Our target was a YCII-related domain-containing protein, with this sequence: MTEYLVLLPSPEARYATATDQEKQDLHTAHTEFVQLLAERGHKMTGGAQLTPSPMARVVRGTSLDDVTLTDGPFAESAEQVAGYYLVESDDVEDLARVCGRLLATPFHPAVEIRPTVGM

We started from this 82-residue minibinder: QSLLALREAKRRAKRRLQEIYEGLDEGEGPLPFLYGEVLRAIKMAGFNDEVRKELYEKASIFSPITDKQEFKRKLREFIPSV

A model of the two together, with the target as the first chain:
Amino acid sequence: MTEYLVLLPSPEARYATATDQEKQDLHTAHTEFVQLLAERGHKMTGGAQLTPSPMARVVRGTSLDDVTLTDGPFAESAEQVAGYYLVESDDVEDLARVCGRLLATPFHPAVEIRPTVGM
Amino acid sequence: QSLLALREAKRRAKRRLQEIYEGLDEGEGPLPFLYGEVLRAIKMAGFNDEVRKELYEKASIFSPITDKQEFKRKLREFIPSV
Repeated sequence: MTEYLVLLPSPEARYATATDQEKQDLHTAHTEFVQLLAERGHKMTGGAQLTPSPMARVVRGTSLDDVTLTDGPFAESAEQVAGYYLVESDDVEDLARVCGRLLATPFHPAVEIRPTVGM
Repeated sequence: QSLLALREAKRRAKRRLQEIYEGLDEGEGPLPFLYGEVLRAIKMAGFNDEVRKELYEKASIFSPITDKQEFKRKLREFIPSV
């Protein structure tokens, strides 16, 4: 199996206006996503929700002796990474189809799937 | 893997799982992210592959949970079993 990072960008401004029902629908979508992963032979091995982008810190510089730290996201964007999953899979095309369950919400307009350089 | 290395891995996993447990009531995001954090705590603790796979199997009890209080209760019981 190959390990994939599944990145979940989200429009933070849109989420800030989410109703309780929309938040519940999002929770259901994530629960169903995890169930679909397991039913279709994918293996979830990790994940986390990230804090909002103002809590990000960006480190720039050239060396240990030349480091600048700034608050906020790497780039200003309407969409910021809100969370991620780690998934082992033998079938990335099917993994992409399972991610469609998250795309059926207003809070994940896209999902990025990227293999890790393992071994 | 030495008994010392195993004890240290258990300590690291339990410490991180306890942090997840203590912060659980403050989170409002989808519970599958919390399940992912439980799995990552096991992954990063430093167990050998055999023990890690066994703990992943034990942790699968969190996969279907949709109720936050049930998740919290199960996590409290899970931590000492690590």

Nothing here was measured in a laboratory; every structure and every effect on binding is a computational prediction.

The first round was E28L, and the prediction was that the binder might well hold the target just as before. In a binder loop, E28 had made a salt bridge with target K23 and a backbone hydrogen bond to target H27. Leucine made neither and only grazed target Q49, so those polar contacts apparently contributed little overall. The parent sequence, meaning the best design so far, kept E28.

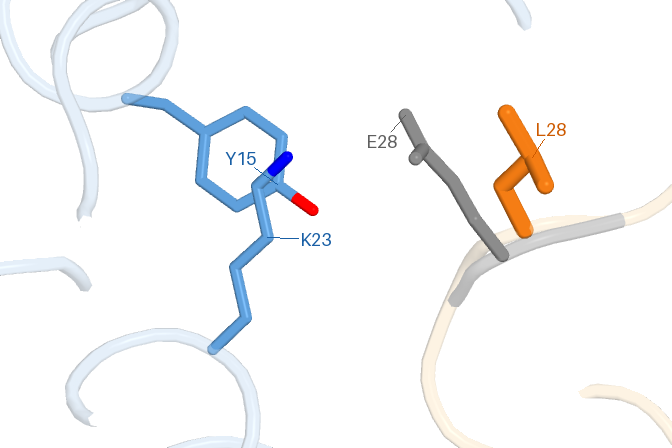
Binder mutation E28L, with the old side chain in gray, the new one in orange, and target Y15 and K23 in blue. Only one of the repeated predictions is pictured each time, with dashes for its possible hydrogen bonds; some don't hold up in repeat predictions, and the text doesn't count them.

Next came K43L, and the computed verdict was a badly impaired binder. Binder K43, on helix 2, had formed a salt bridge with E3 on a target strand. Leucine has no charge to offer, and the variant could not be placed reliably on the target. This charge pair probably mattered much more than the one in the loop, and K43 stayed.

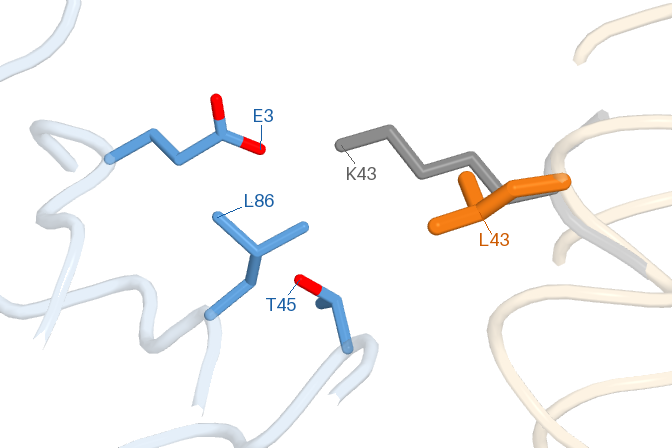
Binder mutation K43L, laid onto the parent's pose beside target E3, T45 and L86.

Round three evaluated L39H, which was predicted to bind far more weakly than the parent sequence. L39, also on binder helix 2, had rested against the target strand at M44, T45 and G46. With histidine, no convincing bound arrangement emerged. A flat, polar ring was presumably a poor match for a patch that suited an aliphatic side chain, and L39 was retained.

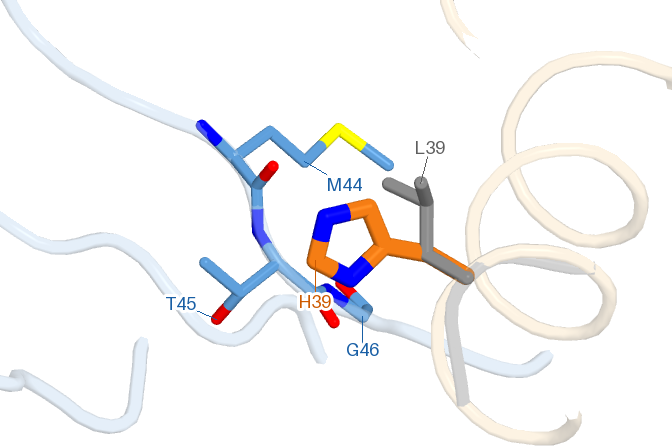
Binder mutation L39H, superimposed on the parent's pose near target M44, T45 and G46.

Checked in silico, S63R looked like an upgrade. The short serine on binder helix 3 had scarcely reached target V34, whereas arginine lay against V34, Q35 and A38 on a target helix. No salt bridge appeared, so the benefit likely came from packing: arginine offers a long stalk and a broad, flat tip as well as a charge. S63R joined the parent sequence.

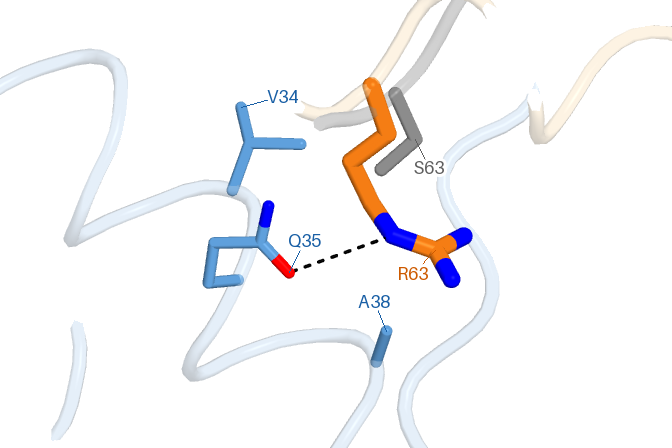
Binder mutation S63R with target V34, Q35 and A38.

By the model's reckoning, R40M in round five was a far weaker binder than the parent sequence. R40, on binder helix 2, had hydrogen-bonded to target Y84 in the starting design, but by now only brushed target T45, G46 and Y84. Even so, methionine left the binder's placement uncertain. Such light contacts did not explain so large a loss. The mutation was dropped.

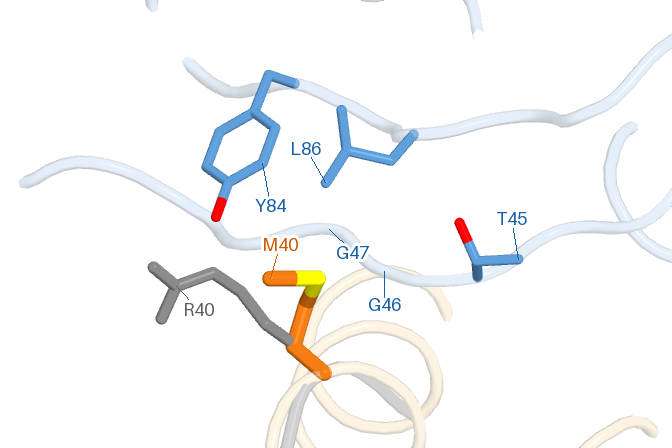
Binder mutation R40M, laid onto the parent's pose near target T45, G46, G47, Y84 and L86.

P32A, applied in round six, yielded a much tighter predicted binder. Near the start of binder helix 2, proline had nestled against target H30, V34 and Y85, and alanine touched the very same residues, so the contacts alone gave no explanation. Perhaps alanine, which favors helices and lacks proline's constraining ring, let this turn settle more comfortably against the target. P32A was carried forward with S63R.

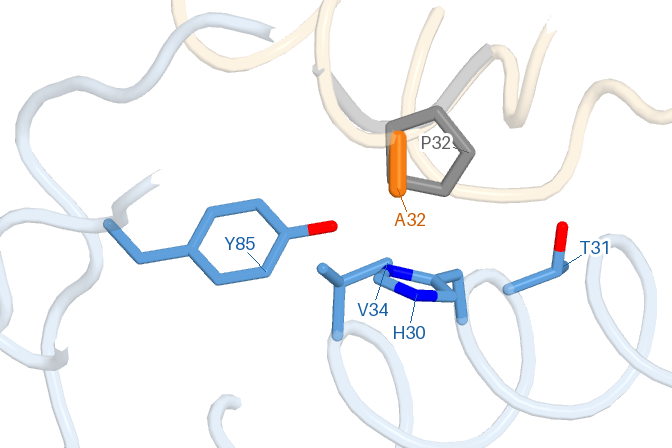
Binder mutation P32A with target H30, T31, V34 and Y85.

With L39V, the calculation suggested, the binder might well bind about as avidly as before. Valine kept leucine's packing against target M44 and T45. Elsewhere, binder R40 settled onto target G46, while binder A32 lost target V34 and binder R63 lost target Q35. Taken with the histidine result, this suggested that the site tolerated a smaller side chain if it stayed aliphatic. The parent sequence kept leucine.

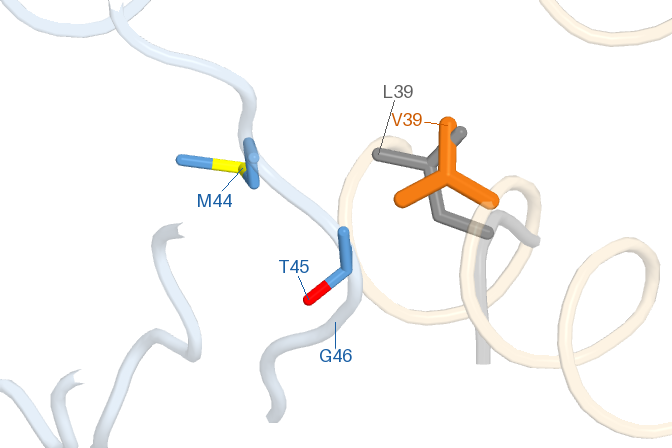
Binder mutation L39V with target M44, T45 and G46.

For Y35E, in round eight, the predicted verdict was a severely impaired binder. Glutamate on binder helix 2 still touched target M44, as tyrosine had, but the surrounding interface shifted. Binder P30 and L31 gained packing against target L26 and H27, respectively, and binder R40 regained its hydrogen bond to target Y84. Meanwhile, binder A32, R63 and T66 lost their respective contacts with target V34, Q35 and T31. A charge in place of an aromatic ring probably sat poorly against the nonpolar methionine. Y35 stayed.

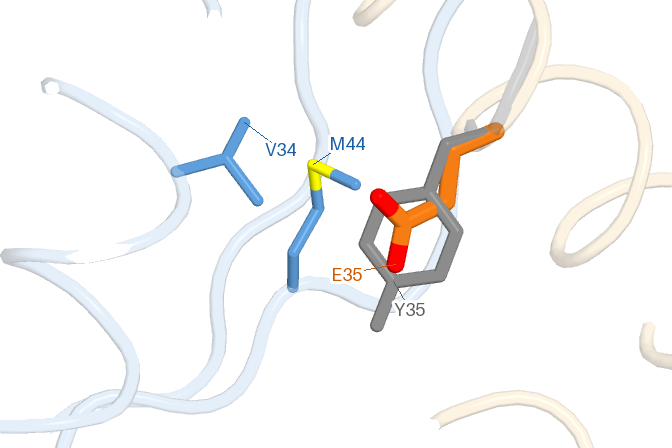
Binder mutation Y35E with target V34 and M44.

When P30A was evaluated, its computed binding was far weaker than the parent's. P30, in the binder loop leading into helix 2, had leaned on target H27 and H30, and the alanine variant had no dependable placement. The proline ring may have both shaped the loop and supplied a surface for those histidines. So the same substitution had opposite effects just two residues apart, and this proline was kept.

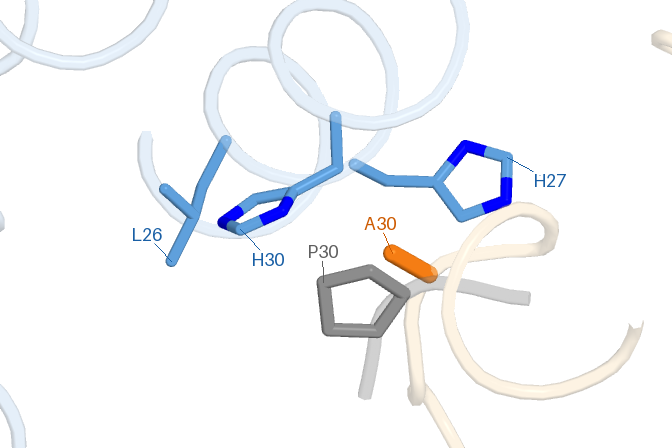
Binder mutation P30A, superimposed on the parent's pose beside target L26, H27 and H30.

Round ten checked R63K in silico, and it looked like a major downgrade. Binder R63 had stretched across target V34, Q35 and A38; with lysine, the model could not settle on a complex. Positive charge alone was evidently insufficient. Since arginine outdid both serine and lysine, its reach and its flat guanidinium group may both have counted. R63 remained.

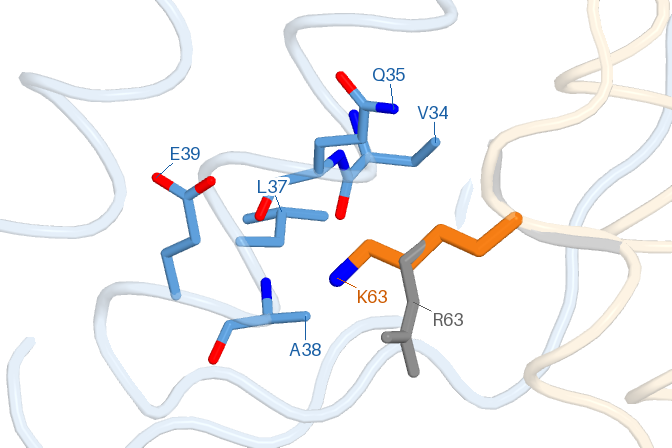
Binder mutation R63K, laid onto the parent's pose near target V34, Q35, L37, A38 and E39.

The model then judged F33H a much weaker binder than the parent sequence. F33, on binder helix 2, had sat in a pocket formed by target L8, H30, A48, Q49, G83 and Y85. Histidine is aromatic too, but the variant gave no trustworthy bound structure. Its smaller, more polar ring probably filled that space poorly, and F33 was retained.

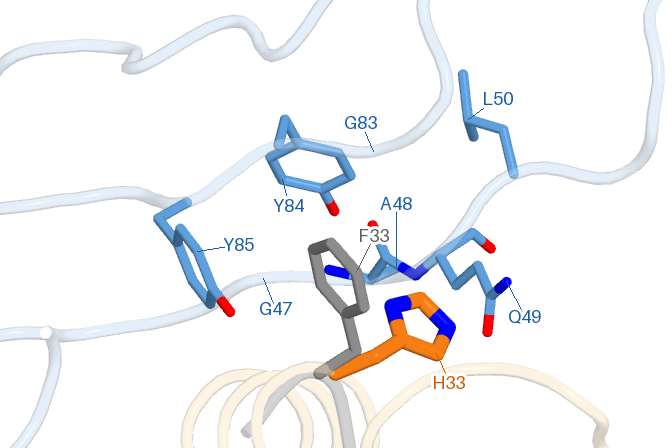
Binder mutation F33H, overlaid on the parent's pose among target residues including A48, Q49, G83 and Y85.

K53E, applied in round twelve, gave a binder expected to hold the target more tightly. Lysine at this spot on binder helix 3 had made no lasting target contact. Glutamate formed a salt bridge with the target's K43, a different residue from the binder K43 we met earlier. Reversing the charge plausibly turned an unhelpful neighbor of that lysine into a partner. K53E entered the parent sequence.

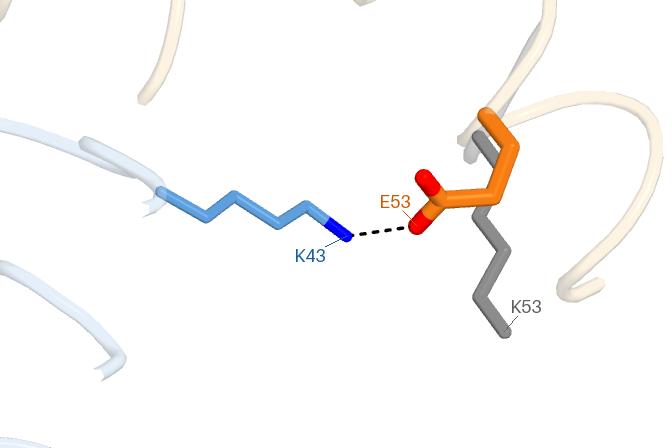
Binder mutation K53E with target K43.

With F33D, the prediction was that the binder might well bind far less avidly. Binder F33 had still occupied its pocket among target L8, H30, A48, Q49, G83 and Y85, whereas the aspartate variant could not be positioned with any certainty. Losing the ring and pulling a charge out of water would both be costly there. The mutation was discarded.

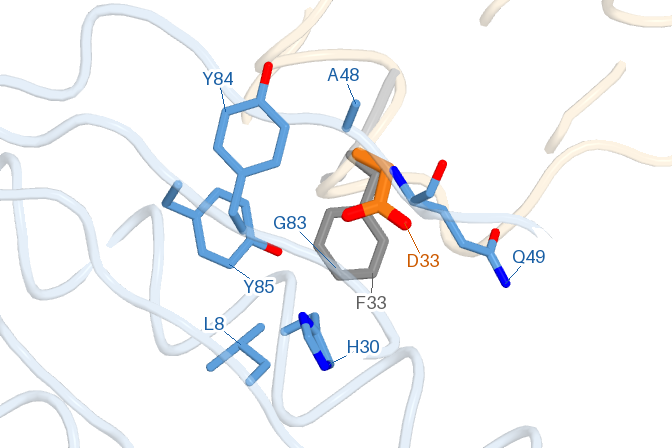
Binder mutation F33D, laid onto the parent's pose among target residues including L8, H30, A48, Q49 and Y85.

Round fourteen brought G36A, and the computed verdict was a roughly equivalent binder. G36, on binder helix 2, had made a backbone-to-backbone hydrogen bond with target G47. Alanine instead packed against target M44, G46, G47 and Y85, and neighboring binder E37 also lost its backbone bond to G47. The added methyl group seemed to trade close backbone approach for packing of similar worth. Glycine stayed.

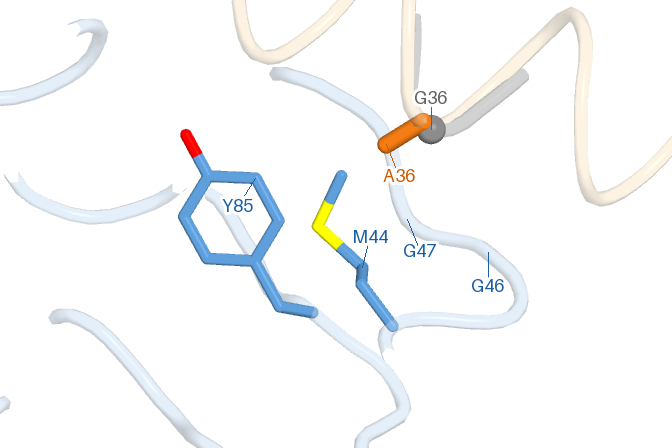
Binder mutation G36A with target M44, G46, G47 and Y85.

On evaluation, F33R was predicted to bind much more weakly than the parent sequence. The binder's phenyl ring had fitted between target helix residue H30 and strand residues such as L8 and Y85; arginine produced no reliable binding mode. Polar, negative and positive replacements had now all fared badly, which pointed to a pocket suited to a nonpolar ring. F33 stayed again.

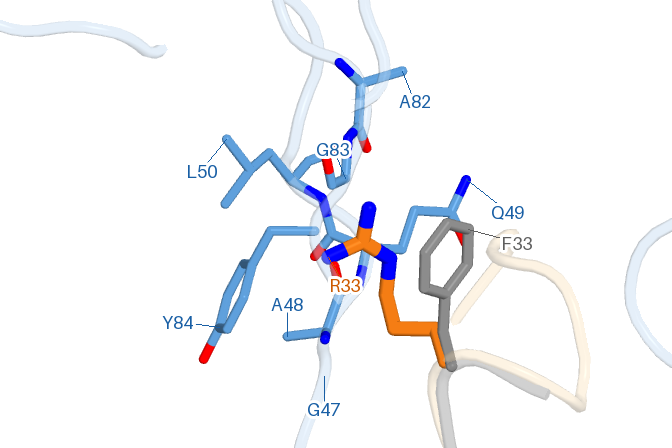
Binder mutation F33R, superimposed on the parent's pose near target residues including A48, Q49, G83 and Y84.

E53Y, checked computationally, looked like a downgrade. Binder E53 gave up its salt bridge with target K43, and tyrosine instead packed against target K43 and E88 and hydrogen-bonded to E88. Binder K43 also picked up target L86, while binder Y56 lost its contact with target K43. The new interactions apparently did not repay what was lost, particularly the charge pair, and the parent sequence kept E53.

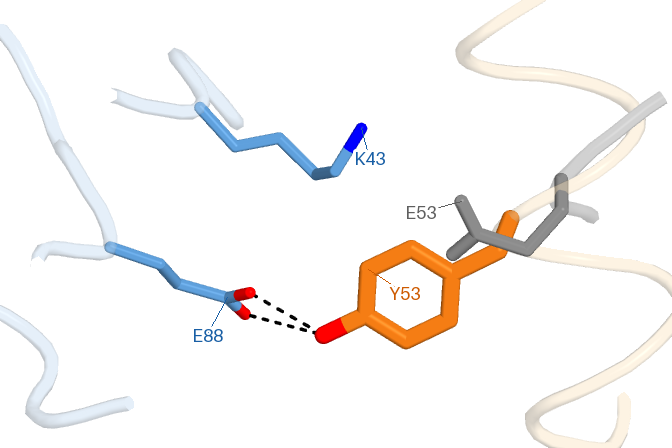
Binder mutation E53Y with target K43 and E88.

By the model's estimate, R40G was a stronger binder than the parent sequence. Binder R40 had only skimmed target T45, G46, Y84 and L86, and glycine just grazed T45 and G46. Those contacts did not account for the gain. Possibly a long side chain was awkward this close to the target's strands, though that left open why methionine had fared so much worse than arginine. R40G was kept.

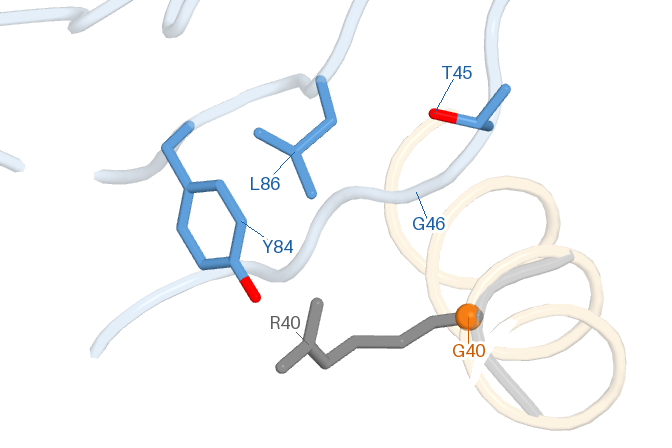
Binder mutation R40G with target T45, G46, Y84 and L86.

The best design overall therefore carried P32A, R40G, K53E and S63R, and was predicted to bind far better than the starting design, with a confidently modelled interface. Here is its sequence: QSLLALREAKRRAKRRLQEIYEGLDEGEGPLAFLYGEVLGAIKMAGFNDEVREELYEKASIFRPITDKQEFKRKLREFIPSV

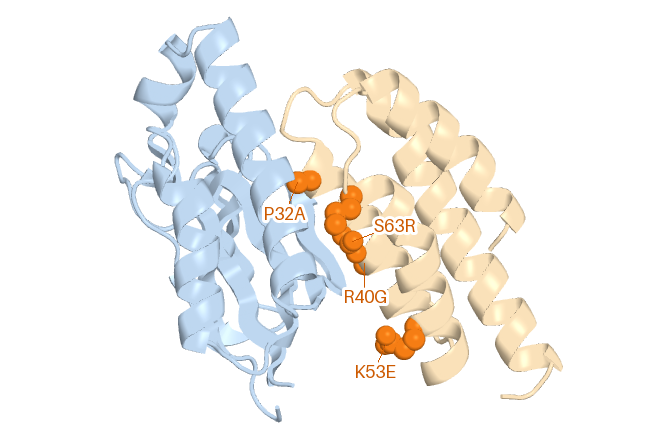
The whole final complex, with the target in pale blue, the binder in pale orange, and side chains that differ from the start as orange spheres.

So what did this target want from a binder? The predictions favored a largely nonpolar core on binder helix 2. That meant phenylalanine at 33 in the pocket by target L8, H30 and Y85, tyrosine at 35 against target V34 and M44, and leucine or valine at 39 against target M44 and T45. Around these, they favored small binder residues: alanine at 32, glycine at 40, and glycine or alanine at 36, where glycine preserved the backbone hydrogen bonds to target G47.

Beyond that core, they favored binder P30 against target H27 and H30, and binder R63 along target V34, Q35 and A38. They also favored complementary charges, with binder K43 facing target E3 and binder E53 facing target K43, while the salt bridge from binder E28 appeared dispensable.

What the predictions argued against was putting polar or charged side chains into the core at binder positions 33, 35 and 39, breaking the charge pairs at 43 and 53, or using methionine at 40. They also warned against swaps that look mild on paper, alanine at 30 and lysine at 63, where the exact shape of the side chain seemed to matter.